# Design review: a minibinder for the Bkd operon transcriptional regulator

The target was the bacterial Bkd operon transcriptional regulator.

Target sequence: MGVFSNNGVQQRFPKMPKELDRIDRQILAELQRDGRLTNAALAERVHLSPSACLRRVQRLERESVIAGYIAVLDPAAVGRATSVFVEVSLNSQREEALEAFEQAVRDCPDILECHLMSGGSDYLLRVAVENTQDYERIHKQHLSRLPNVARIRSSFALRTVCQRRALAL

Starting binder sequence: GKEEIEKLVKEIIKEAEEILEIVKDENIREKVEEALPNSVENLEYLVEEIEEAHEEGDYELLEQILKDAAQLIKSMIKVIRKIQ

Here is the predicted structure of the unmutated complex.
């Protein structure tokens, strides 16, 4: 478990990520509830000095345990209340066909999620749209042009029962 | 200066290690943590931070960490004395 510290002009070797301790988990839980907490408020909640808290938060950011901060939007407020789940089956299982499909998906910002599935269809995608005409546009302009697709099956979510944004710790 | 910081590093590490030895006793640890939430784990983390900052020669950061550690140690000693 060695990390060589660079005390001078020598390049630092990357440190091994520290394991999350109980205080780190408390910090992460608080920030998942309210990412706009001031450092002072966070420190008070987790029983640290402001400086000690800030150093921990900065470490969690450097180590990419905290992957980023973004505003979470209400989909209805921005005209995106309808989720459509798109099952895709490819006509080939060759690595090259998967890579081409996956790259095309990465290049389409309308696709919010894309997962390689272990059963049924090859991929499961999610898009958020205003209505069926909006989905038809996305389907025509983007989904139908994805490479190596043998079958697409779209399912509209009739109601979103829950959609949690925080991870259990 | 830097000579004073080096002396403080040694002193703080010694005090921290003594406290960490005392709290190996489950009964003492529980009472300390009840009075000062997160204290033992925080102290362990501060010791690691002191060692890292010292190796890197970052004396500005080291002073900040040493101040945090000294304050926590003072609080923990007060609690431990009440238990014993």
């Amino acid at each position: 478990m060695g990390v060589f510290s660079n005390n001078g002009v020598q390049q630092r070797f990357p440190k091994m990520p520290k394991e999350l301790d109980r205080i780190d988990r408390q910090i992460l839980a608080e920030l998942q509830r309210d990412g706009r907490l001031t450092n002072a408020a966070l420190a008070e909640r987790v029983h640290l000095s402001p400086s000690a808290c800030l150093r921990r938060v900065q470490r969690l950011e450097r180590e990419s345990v905290i992957a980023g901060y973004i505003a979470v939007l209400d989909p209805a407020a921005v005209g995106r209340a309808t989720s459509v789940f798109v099952e895709v089956s490819l006509n080939s299982q060759r690595e090259e066909a998967l890579e081409a499909f996956e790259q095309a998906v990465r290049d389409c910002p309308d696709i919010l999620e894309c997962h390689l599935m272990s059963g049924g269809s090859d991929y499961l995608l999610r898009v958020a749209v205003e209505n069926t005409q909006d989905y038809e546009r996305i389907h025509k302009q983007h989904l139908s042009r994805l490479p190596n697709v043998a079958r697409i099956r779209s399912s509209f979510a009739l109601r979103t029962v829950c959609q949690r944004r925080a991870l259990a710790l | 200066g830097k000579e004073e910081i080096e002396k403080l590093v040694k002193e703080i590490i010694k005090e921290a290690e003594e406290i960490l030895e005392i709290v190996k006793d489950e009964n003492i640890r529980e009472k300390v943590e009840e009075a000062l939430p997160n204290s033992v784990e925080n102290l362990e983390y501060l010791v690691e931070e002191i060692e890292e900052a010292h190796e890197e020669g970052d004396y500005e950061l080291l002073e900040q960490i040493l101040k945090d550690a000294a304050q926590l140690i003072k609080s923990m000693i007060k609690v431990i004395r009440k238990i014993q």

All structures and binding outcomes here were predicted by computation, not measured.

## Glutamate for Leu46, tyrosine for Gly57

According to the prediction, glutamate in place of Leu46 and tyrosine in place of Gly57 made the binder worse at holding the target than the starting design, which served as the reference. Glu46 formed a salt bridge with target Arg55, which leucine had only grazed, but binder Glu49 lost its packing on that arginine and binder Gln64 its hydrogen bond to it. Those losses may have outweighed the gains. Position 57 made no steady contact either way.

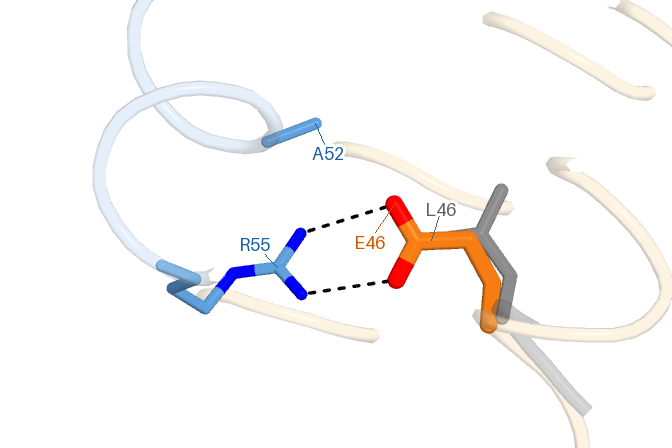
Glutamate (orange) in place of binder Leu46 (gray), with target Ala52 and Arg55 (blue). In every panel, a dashed line is a polar contact in that particular model; the description keeps to bonds found in a majority of the models.

## Histidine for Tyr45, isoleucine for Glu52

Histidine in place of Tyr45 was evaluated with isoleucine in place of Glu52, and the variant was predicted to bind far more loosely than the reference. His45 still lay against target Arg56 but lost tyrosine's packing and hydrogen bond with target Arg59, perhaps for lack of reach. Uncharged Ile52 gave up the salt bridges to target Lys15 and Lys18.

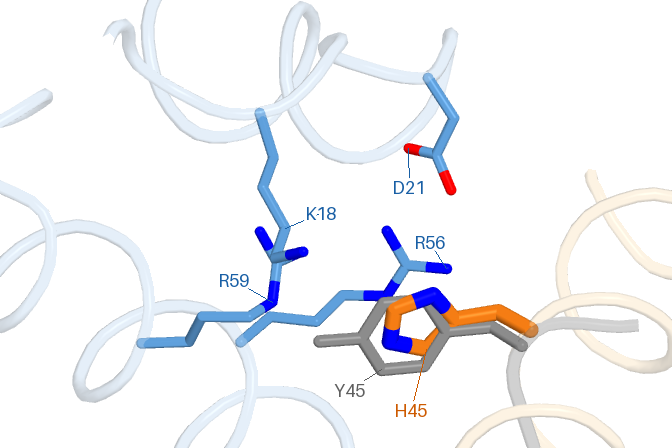
Histidine in place of Tyr45, with target Arg56 and Arg59.

## Threonine for Glu56, leucine for Ile65

With threonine in place of Glu56 and leucine in place of Ile65, predicted affinity fell far below that of the reference. Glu56 had paired with target Arg12 and Lys15, and Ile65 had rested against target Arg55. The variant could not be placed reliably on the target, so the cause remained unclear.

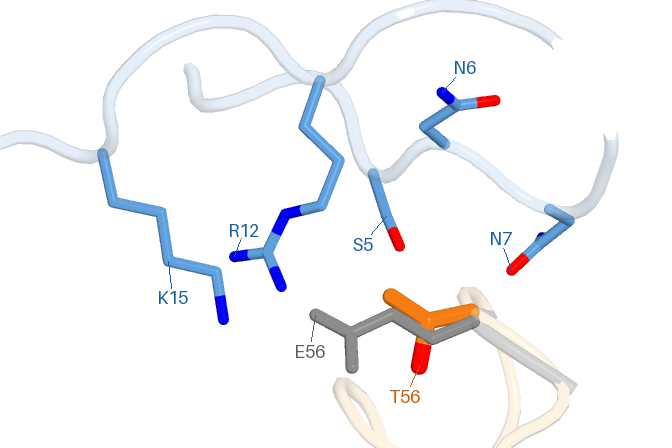
Threonine in place of Glu56, overlaid on the reference pose, with target Arg12 and Lys15.

## Glutamate for Asn38, histidine for Glu55

After glutamate was put in place of Asn38 and histidine in place of Glu55, the binder showed a large computed loss in affinity. Asn38 had touched target Ile23 and hydrogen-bonded to target Gln26 and the Val46 backbone, whereas Glu55 had no steady partner. No dependable pose emerged, possibly because glutamate is longer than asparagine and lacks its hydrogen-bond donor.

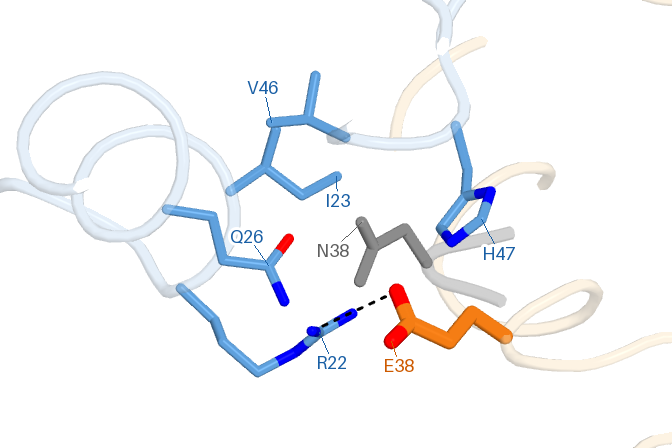
Glutamate in place of Asn38, with target Ile23, Gln26 and Val46.

## Aspartate for Glu52, methionine for Gln64

In the prediction, aspartate in place of Glu52 and methionine in place of Gln64 left the binder about as good at holding the target, and the reference was retained. Asp52 lost the salt bridges to target Lys15 and Lys18, only brushing the former. Met64 lost glutamine's contact with target Ser51 and hydrogen bond to target Arg55. These interactions therefore appeared dispensable.

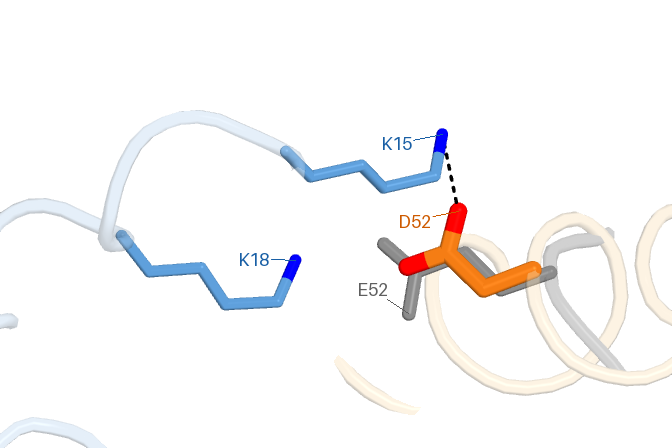
Aspartate in place of Glu52, with target Lys15 and Lys18.

## Glutamine for Pro37, arginine for Glu52

Glutamine in place of Pro37 was tested with arginine in place of Glu52, giving a much looser predicted binder than the reference. No trustworthy pose was found. Pro37 had leaned on target His47 and may have stiffened its own loop, while Arg52 could have been repelled by the target lysines that glutamate had attracted.

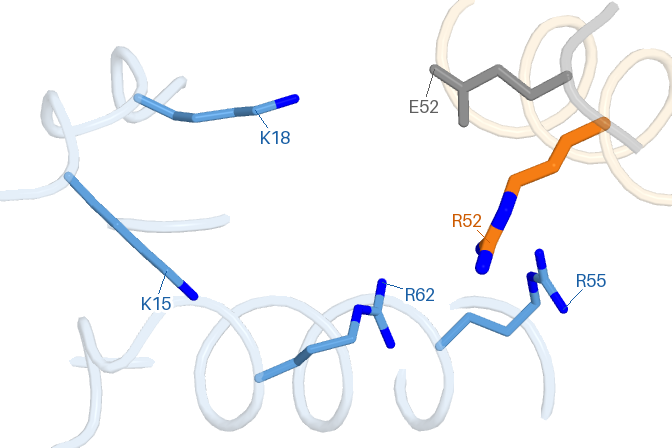
Arginine in place of Glu52, with target Lys15, Lys18, Arg55 and Arg62.

## Aspartate for Glu49, alanine for Gly57

Aspartate in place of Glu49 and alanine in place of Gly57 sharply lowered modelled affinity relative to the reference. Glu49 had both packed against target Arg55 and formed a salt bridge with it, while Gly57 had no steady contact. The variant's placement was uncertain, but aspartate may have been too short to do both jobs.

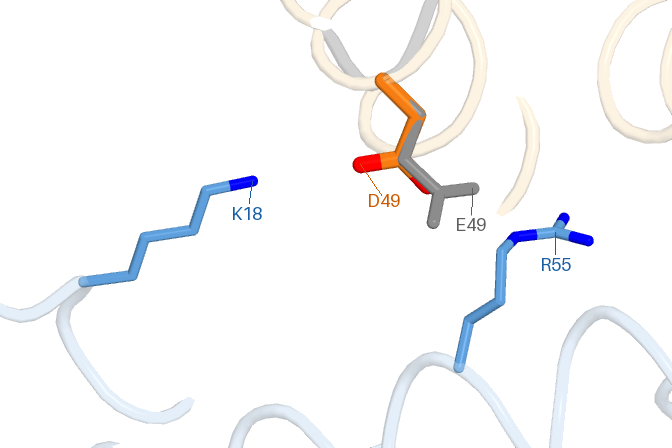
Aspartate in place of Glu49, overlaid on the reference pose, with target Lys18 and Arg55.

## Asparagine for Pro37, tryptophan for Gln64

After receiving asparagine in place of Pro37 and tryptophan in place of Gln64, the binder was expected to lose much of its affinity. It had no well-defined pose. Removing proline from beside target His47, or crowding target Ser51 and Arg55 with a large ring, could have been responsible.

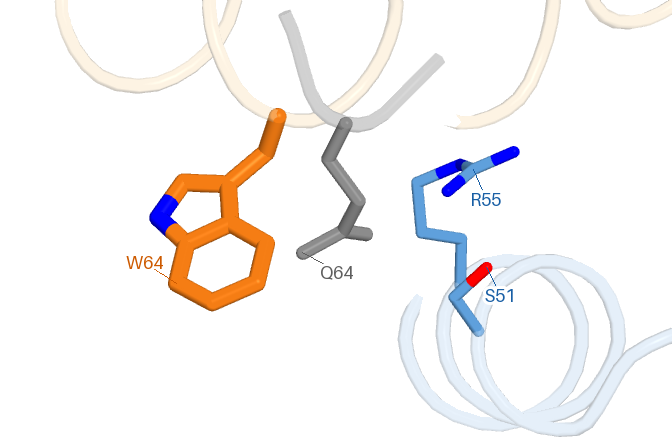
Tryptophan in place of Gln64, with target Ser51 and Arg55.

## Aspartate for Glu49, tyrosine for Gln64

As modelled, aspartate in place of Glu49 and tyrosine in place of Gln64 made the binder far worse at holding the target. Both original residues had engaged target Arg55, so the mutations may have disturbed the same site. Without a reliable pose, their effects could not be traced.

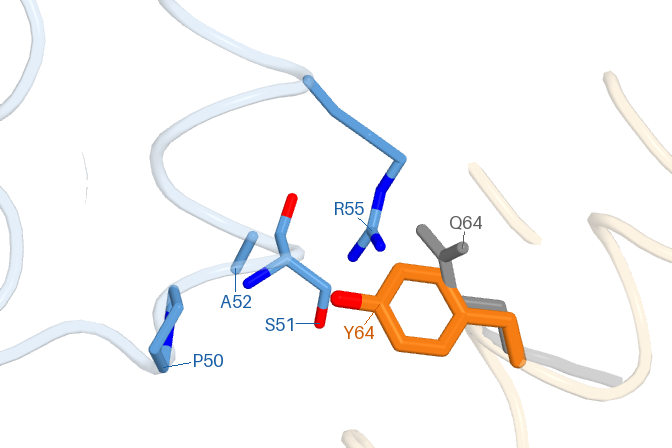
Tyrosine in place of Gln64, overlaid on the reference pose, with target Ser51 and Arg55.

## Lysine for Tyr45, glutamine for Glu55

The mutations under evaluation were lysine in place of Tyr45 and glutamine in place of Glu55, and predicted binding was far looser than for the reference. The bound arrangement was unresolved. Lysine replaced a ring that had lain against target Arg56 and Arg59 with a positive charge, which those arginines would probably repel.

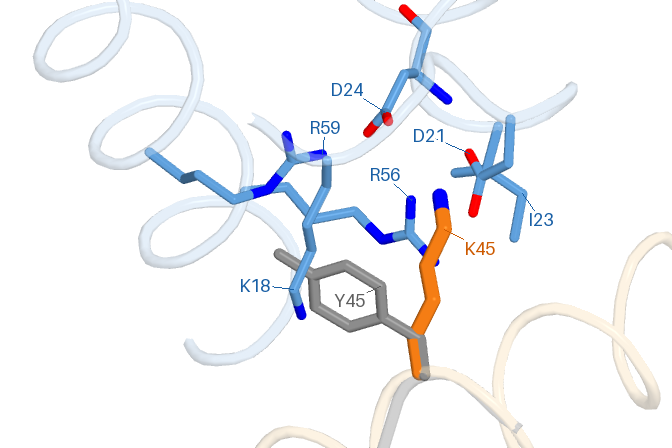
Lysine in place of Tyr45, overlaid on the reference pose, with target Arg56 and Arg59.

## Tyrosine for Asn38, aspartate for Glu49

With tyrosine in place of Asn38 and aspartate in place of Glu49, computed affinity dropped steeply from the reference. The variant, which lacked a credible pose, had lost the amide that bonded to target Gln26 and Val46 and shortened the acid facing target Arg55. Asp49 had again accompanied a large decline, which cast suspicion on it without isolating its effect.

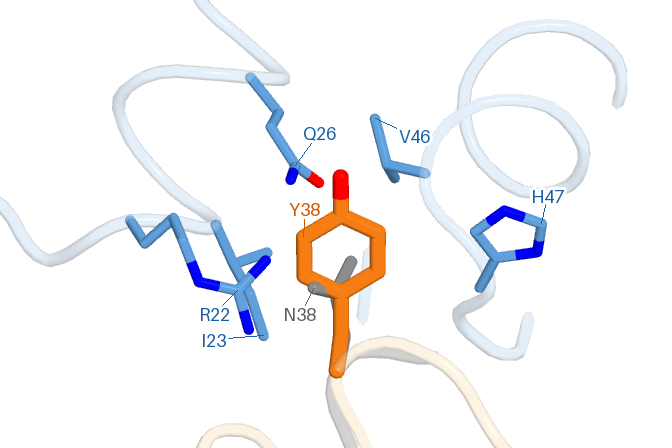
Tyrosine in place of Asn38, overlaid on the reference pose, with target Ile23, Gln26 and Val46.

## Tyrosine for Glu51, alanine for Glu55

After tyrosine was put in place of Glu51 and alanine in place of Glu55, the binder showed a predicted gain in affinity. Neither position touched the target steadily before or after, so the contacts did not explain the result. Less repulsion along the binder's glutamate-rich third helix was one possibility. Both mutations were carried forward in the new reference.

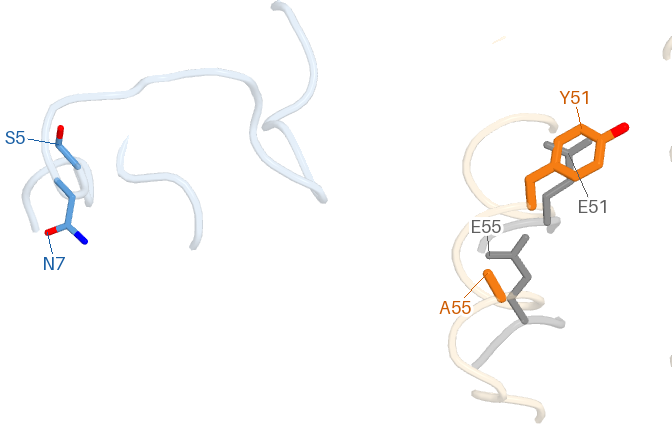
Tyrosine in place of Glu51 and alanine in place of Glu55, with target Ser5 and Asn7.

## Tyrosine for Asn38, aspartate for Glu56

According to the prediction, tyrosine in place of Asn38 and aspartate in place of Glu56 made the binder much worse at holding the target than the new reference. Tyr38 lay against target Arg22, Ile23 and His47 but lost asparagine's hydrogen bonds to target Arg22, Gln26 and the Val46 backbone. Asp56 paired with target Lys15, whereas Glu56 had no steady partner in this reference. The added contacts apparently could not replace the hydrogen bonds.

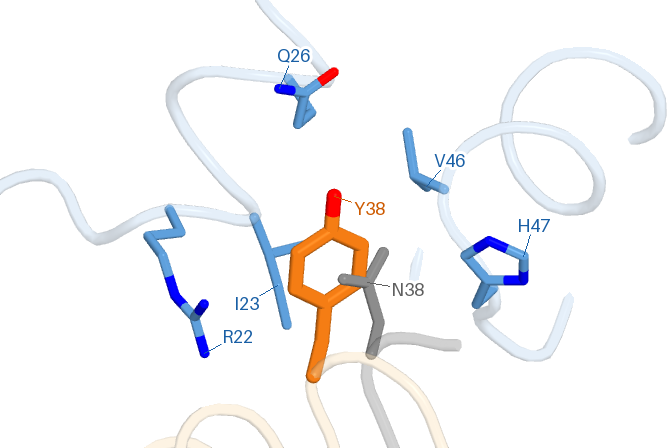
Tyrosine in place of Asn38, with target Arg22, Ile23, Gln26, Val46 and His47.

## Serine for Pro37, lysine for Glu41

Serine in place of Pro37 was assessed with lysine in place of Glu41, and the result was a far looser modelled binder. Glu41 had packed against target Asp21, Arg22 and Ile23, bonding to both the side chain and backbone of Arg22. No convincing pose remained. Charge reversal beside that arginine was a plausible cause, as was losing proline's contact with target His47.

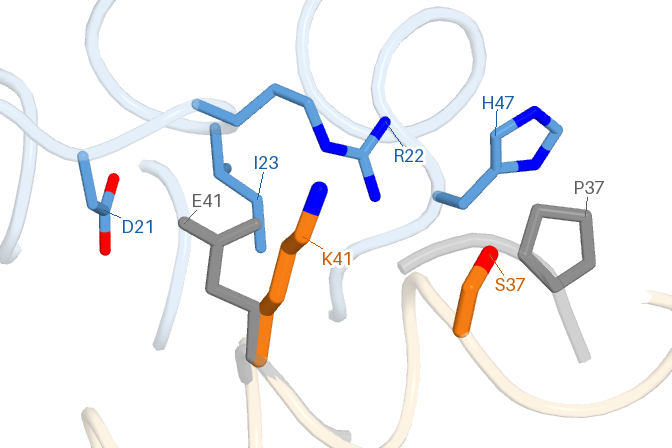
Lysine in place of Glu41 and serine in place of Pro37, overlaid on the reference pose, with target Arg22 and His47.

## Valine for Asn42 and Asp68

Valine in place of both Asn42 and Asp68 greatly lowered predicted affinity relative to the reference. Asn42 had touched target Leu48, while Asp68 had hydrogen-bonded to target Ser49 and Ser51 and paired with target Arg55. Valine's side chain cannot make such polar bonds, a likely cost, though the variant's pose was too uncertain to confirm it.

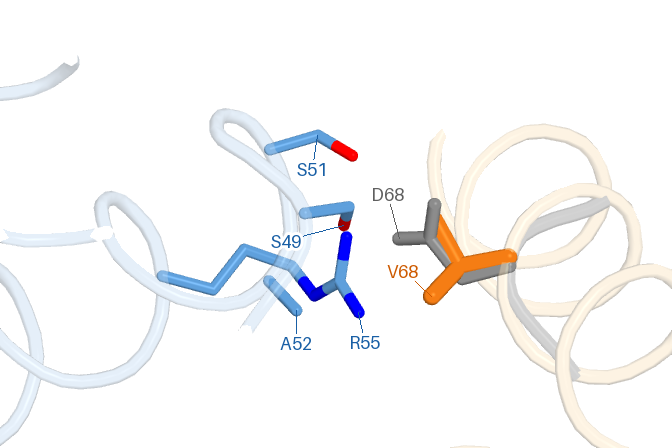
Valine in place of Asp68, overlaid on the reference pose, with target Ser49, Ser51 and Arg55.

## Aspartate for Asn42, tryptophan for Glu48

After receiving aspartate in place of Asn42 and tryptophan in place of Glu48, the binder was expected to gain affinity over the reference. Asp42 kept the contact with target Leu48, and Trp48 settled against target Met16, Pro17 and Arg59. The pose shifted, and binder positions 48 and 52 lost their salt bridges to target Lys18. The broad ring may have been worth more than those charge pairs, although aspartate could also have suited this basic surface. Both mutations passed into the reference.

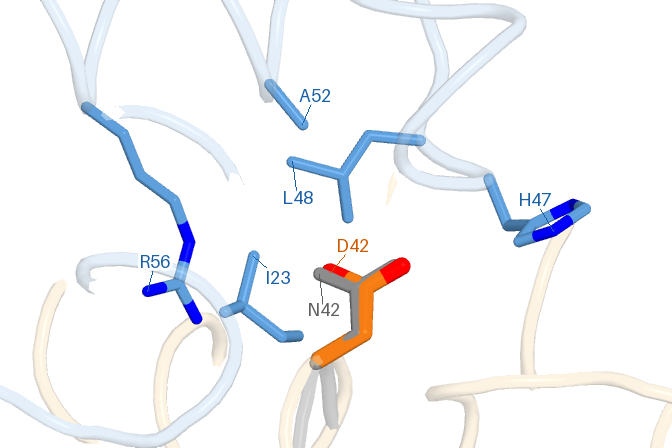
Aspartate in place of Asn42, with the earlier binder overlaid on the new pose, alongside target Leu48 and Arg56.

## Lysine for Gly57, asparagine for Gln64

Lysine in place of Gly57 and asparagine in place of Gln64 were predicted to make the binder hardly better or worse at holding the target, and neither was kept. Position 57 still had no steady partner. Asn64 only skimmed target Arg55, losing the hydrogen bond to it and the packing on target Ser51, which again suggested that these contributed little.

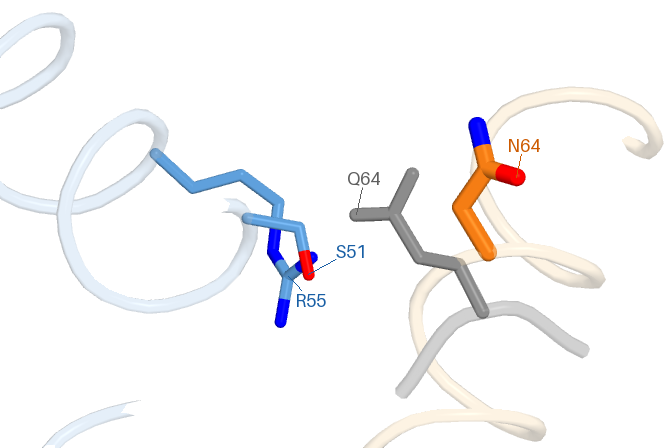
Asparagine in place of Gln64, with target Ser51 and Arg55.

## Aspartate for Tyr45, tyrosine for His54

Aspartate in place of Tyr45 was evaluated with tyrosine in place of His54, and computed binding was far looser than for the reference. Asp45 traded packing on target Arg56 and Arg59 for a salt bridge to Arg56, and Tyr54 lost histidine's contact with target Phe4. In the shifted pose, binder Asp42 gained hydrogen bonds to target Ser49, while binder Trp48 left target Arg59. The new polar bonds seemingly did not repay the lost packing.

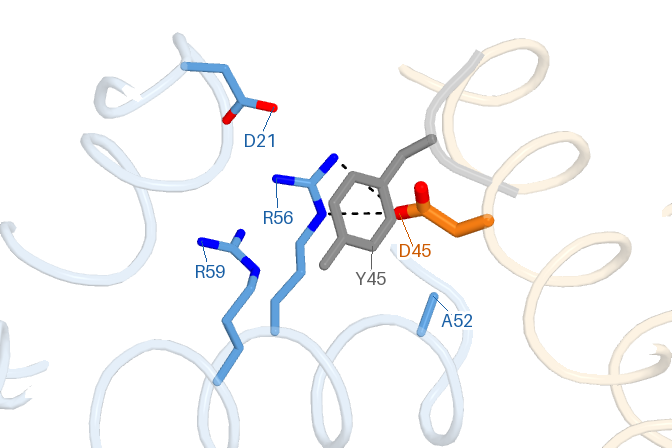
Aspartate in place of Tyr45, with target Arg56 and Arg59.

## The resulting design

The best design carried aspartate in place of Asn42, tryptophan in place of Glu48, tyrosine in place of Glu51 and alanine in place of Glu55. It was predicted to bind far better than the starting design. In its confidently modelled interface, binder Val9, Tyr51 and His54 gathered around target Phe4.

Final binder sequence: GKEEIEKLVKEIIKEAEEILEIVKDENIREKVEEALPNSVEDLEYLVWEIYEAHAEGDYELLEQILKDAAQLIKSMIKVIRKIQ

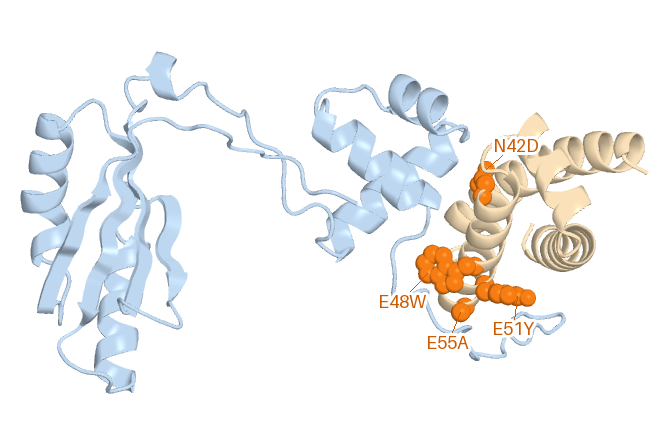
The whole final complex, with the target pale blue, the binder pale orange and the mutated side chains as orange spheres.

## What this target wants from a binder

The predictions favored acidic and aromatic side chains against the target's arginine-rich face, although paired mutations left each position's role an inference. Binder Glu41 met target Arg22, while binder Glu49 and Asp68, supported by Ile65, held target Arg55. The rings of binder Tyr45 and Trp48 together covered target Met16, Pro17, Arg56 and Arg59. In the binder's loop, the preferred residues were rigid Pro37 and the compact, hydrogen-bonding Asn38. Binder Asp42 with Trp48, and Tyr51 with Ala55, were favored as pairs, and the contacts at binder positions 52 and 64 seemed more expendable.

The predictions disfavored binders that replaced Pro37, Asn38 or Tyr45, shortened Glu49, removed the acid at 68, set a bulky ring at 64, or brought positive charge to positions 41, 45 or 52. A new salt bridge was not enough when existing packing or hydrogen bonds were lost along with it.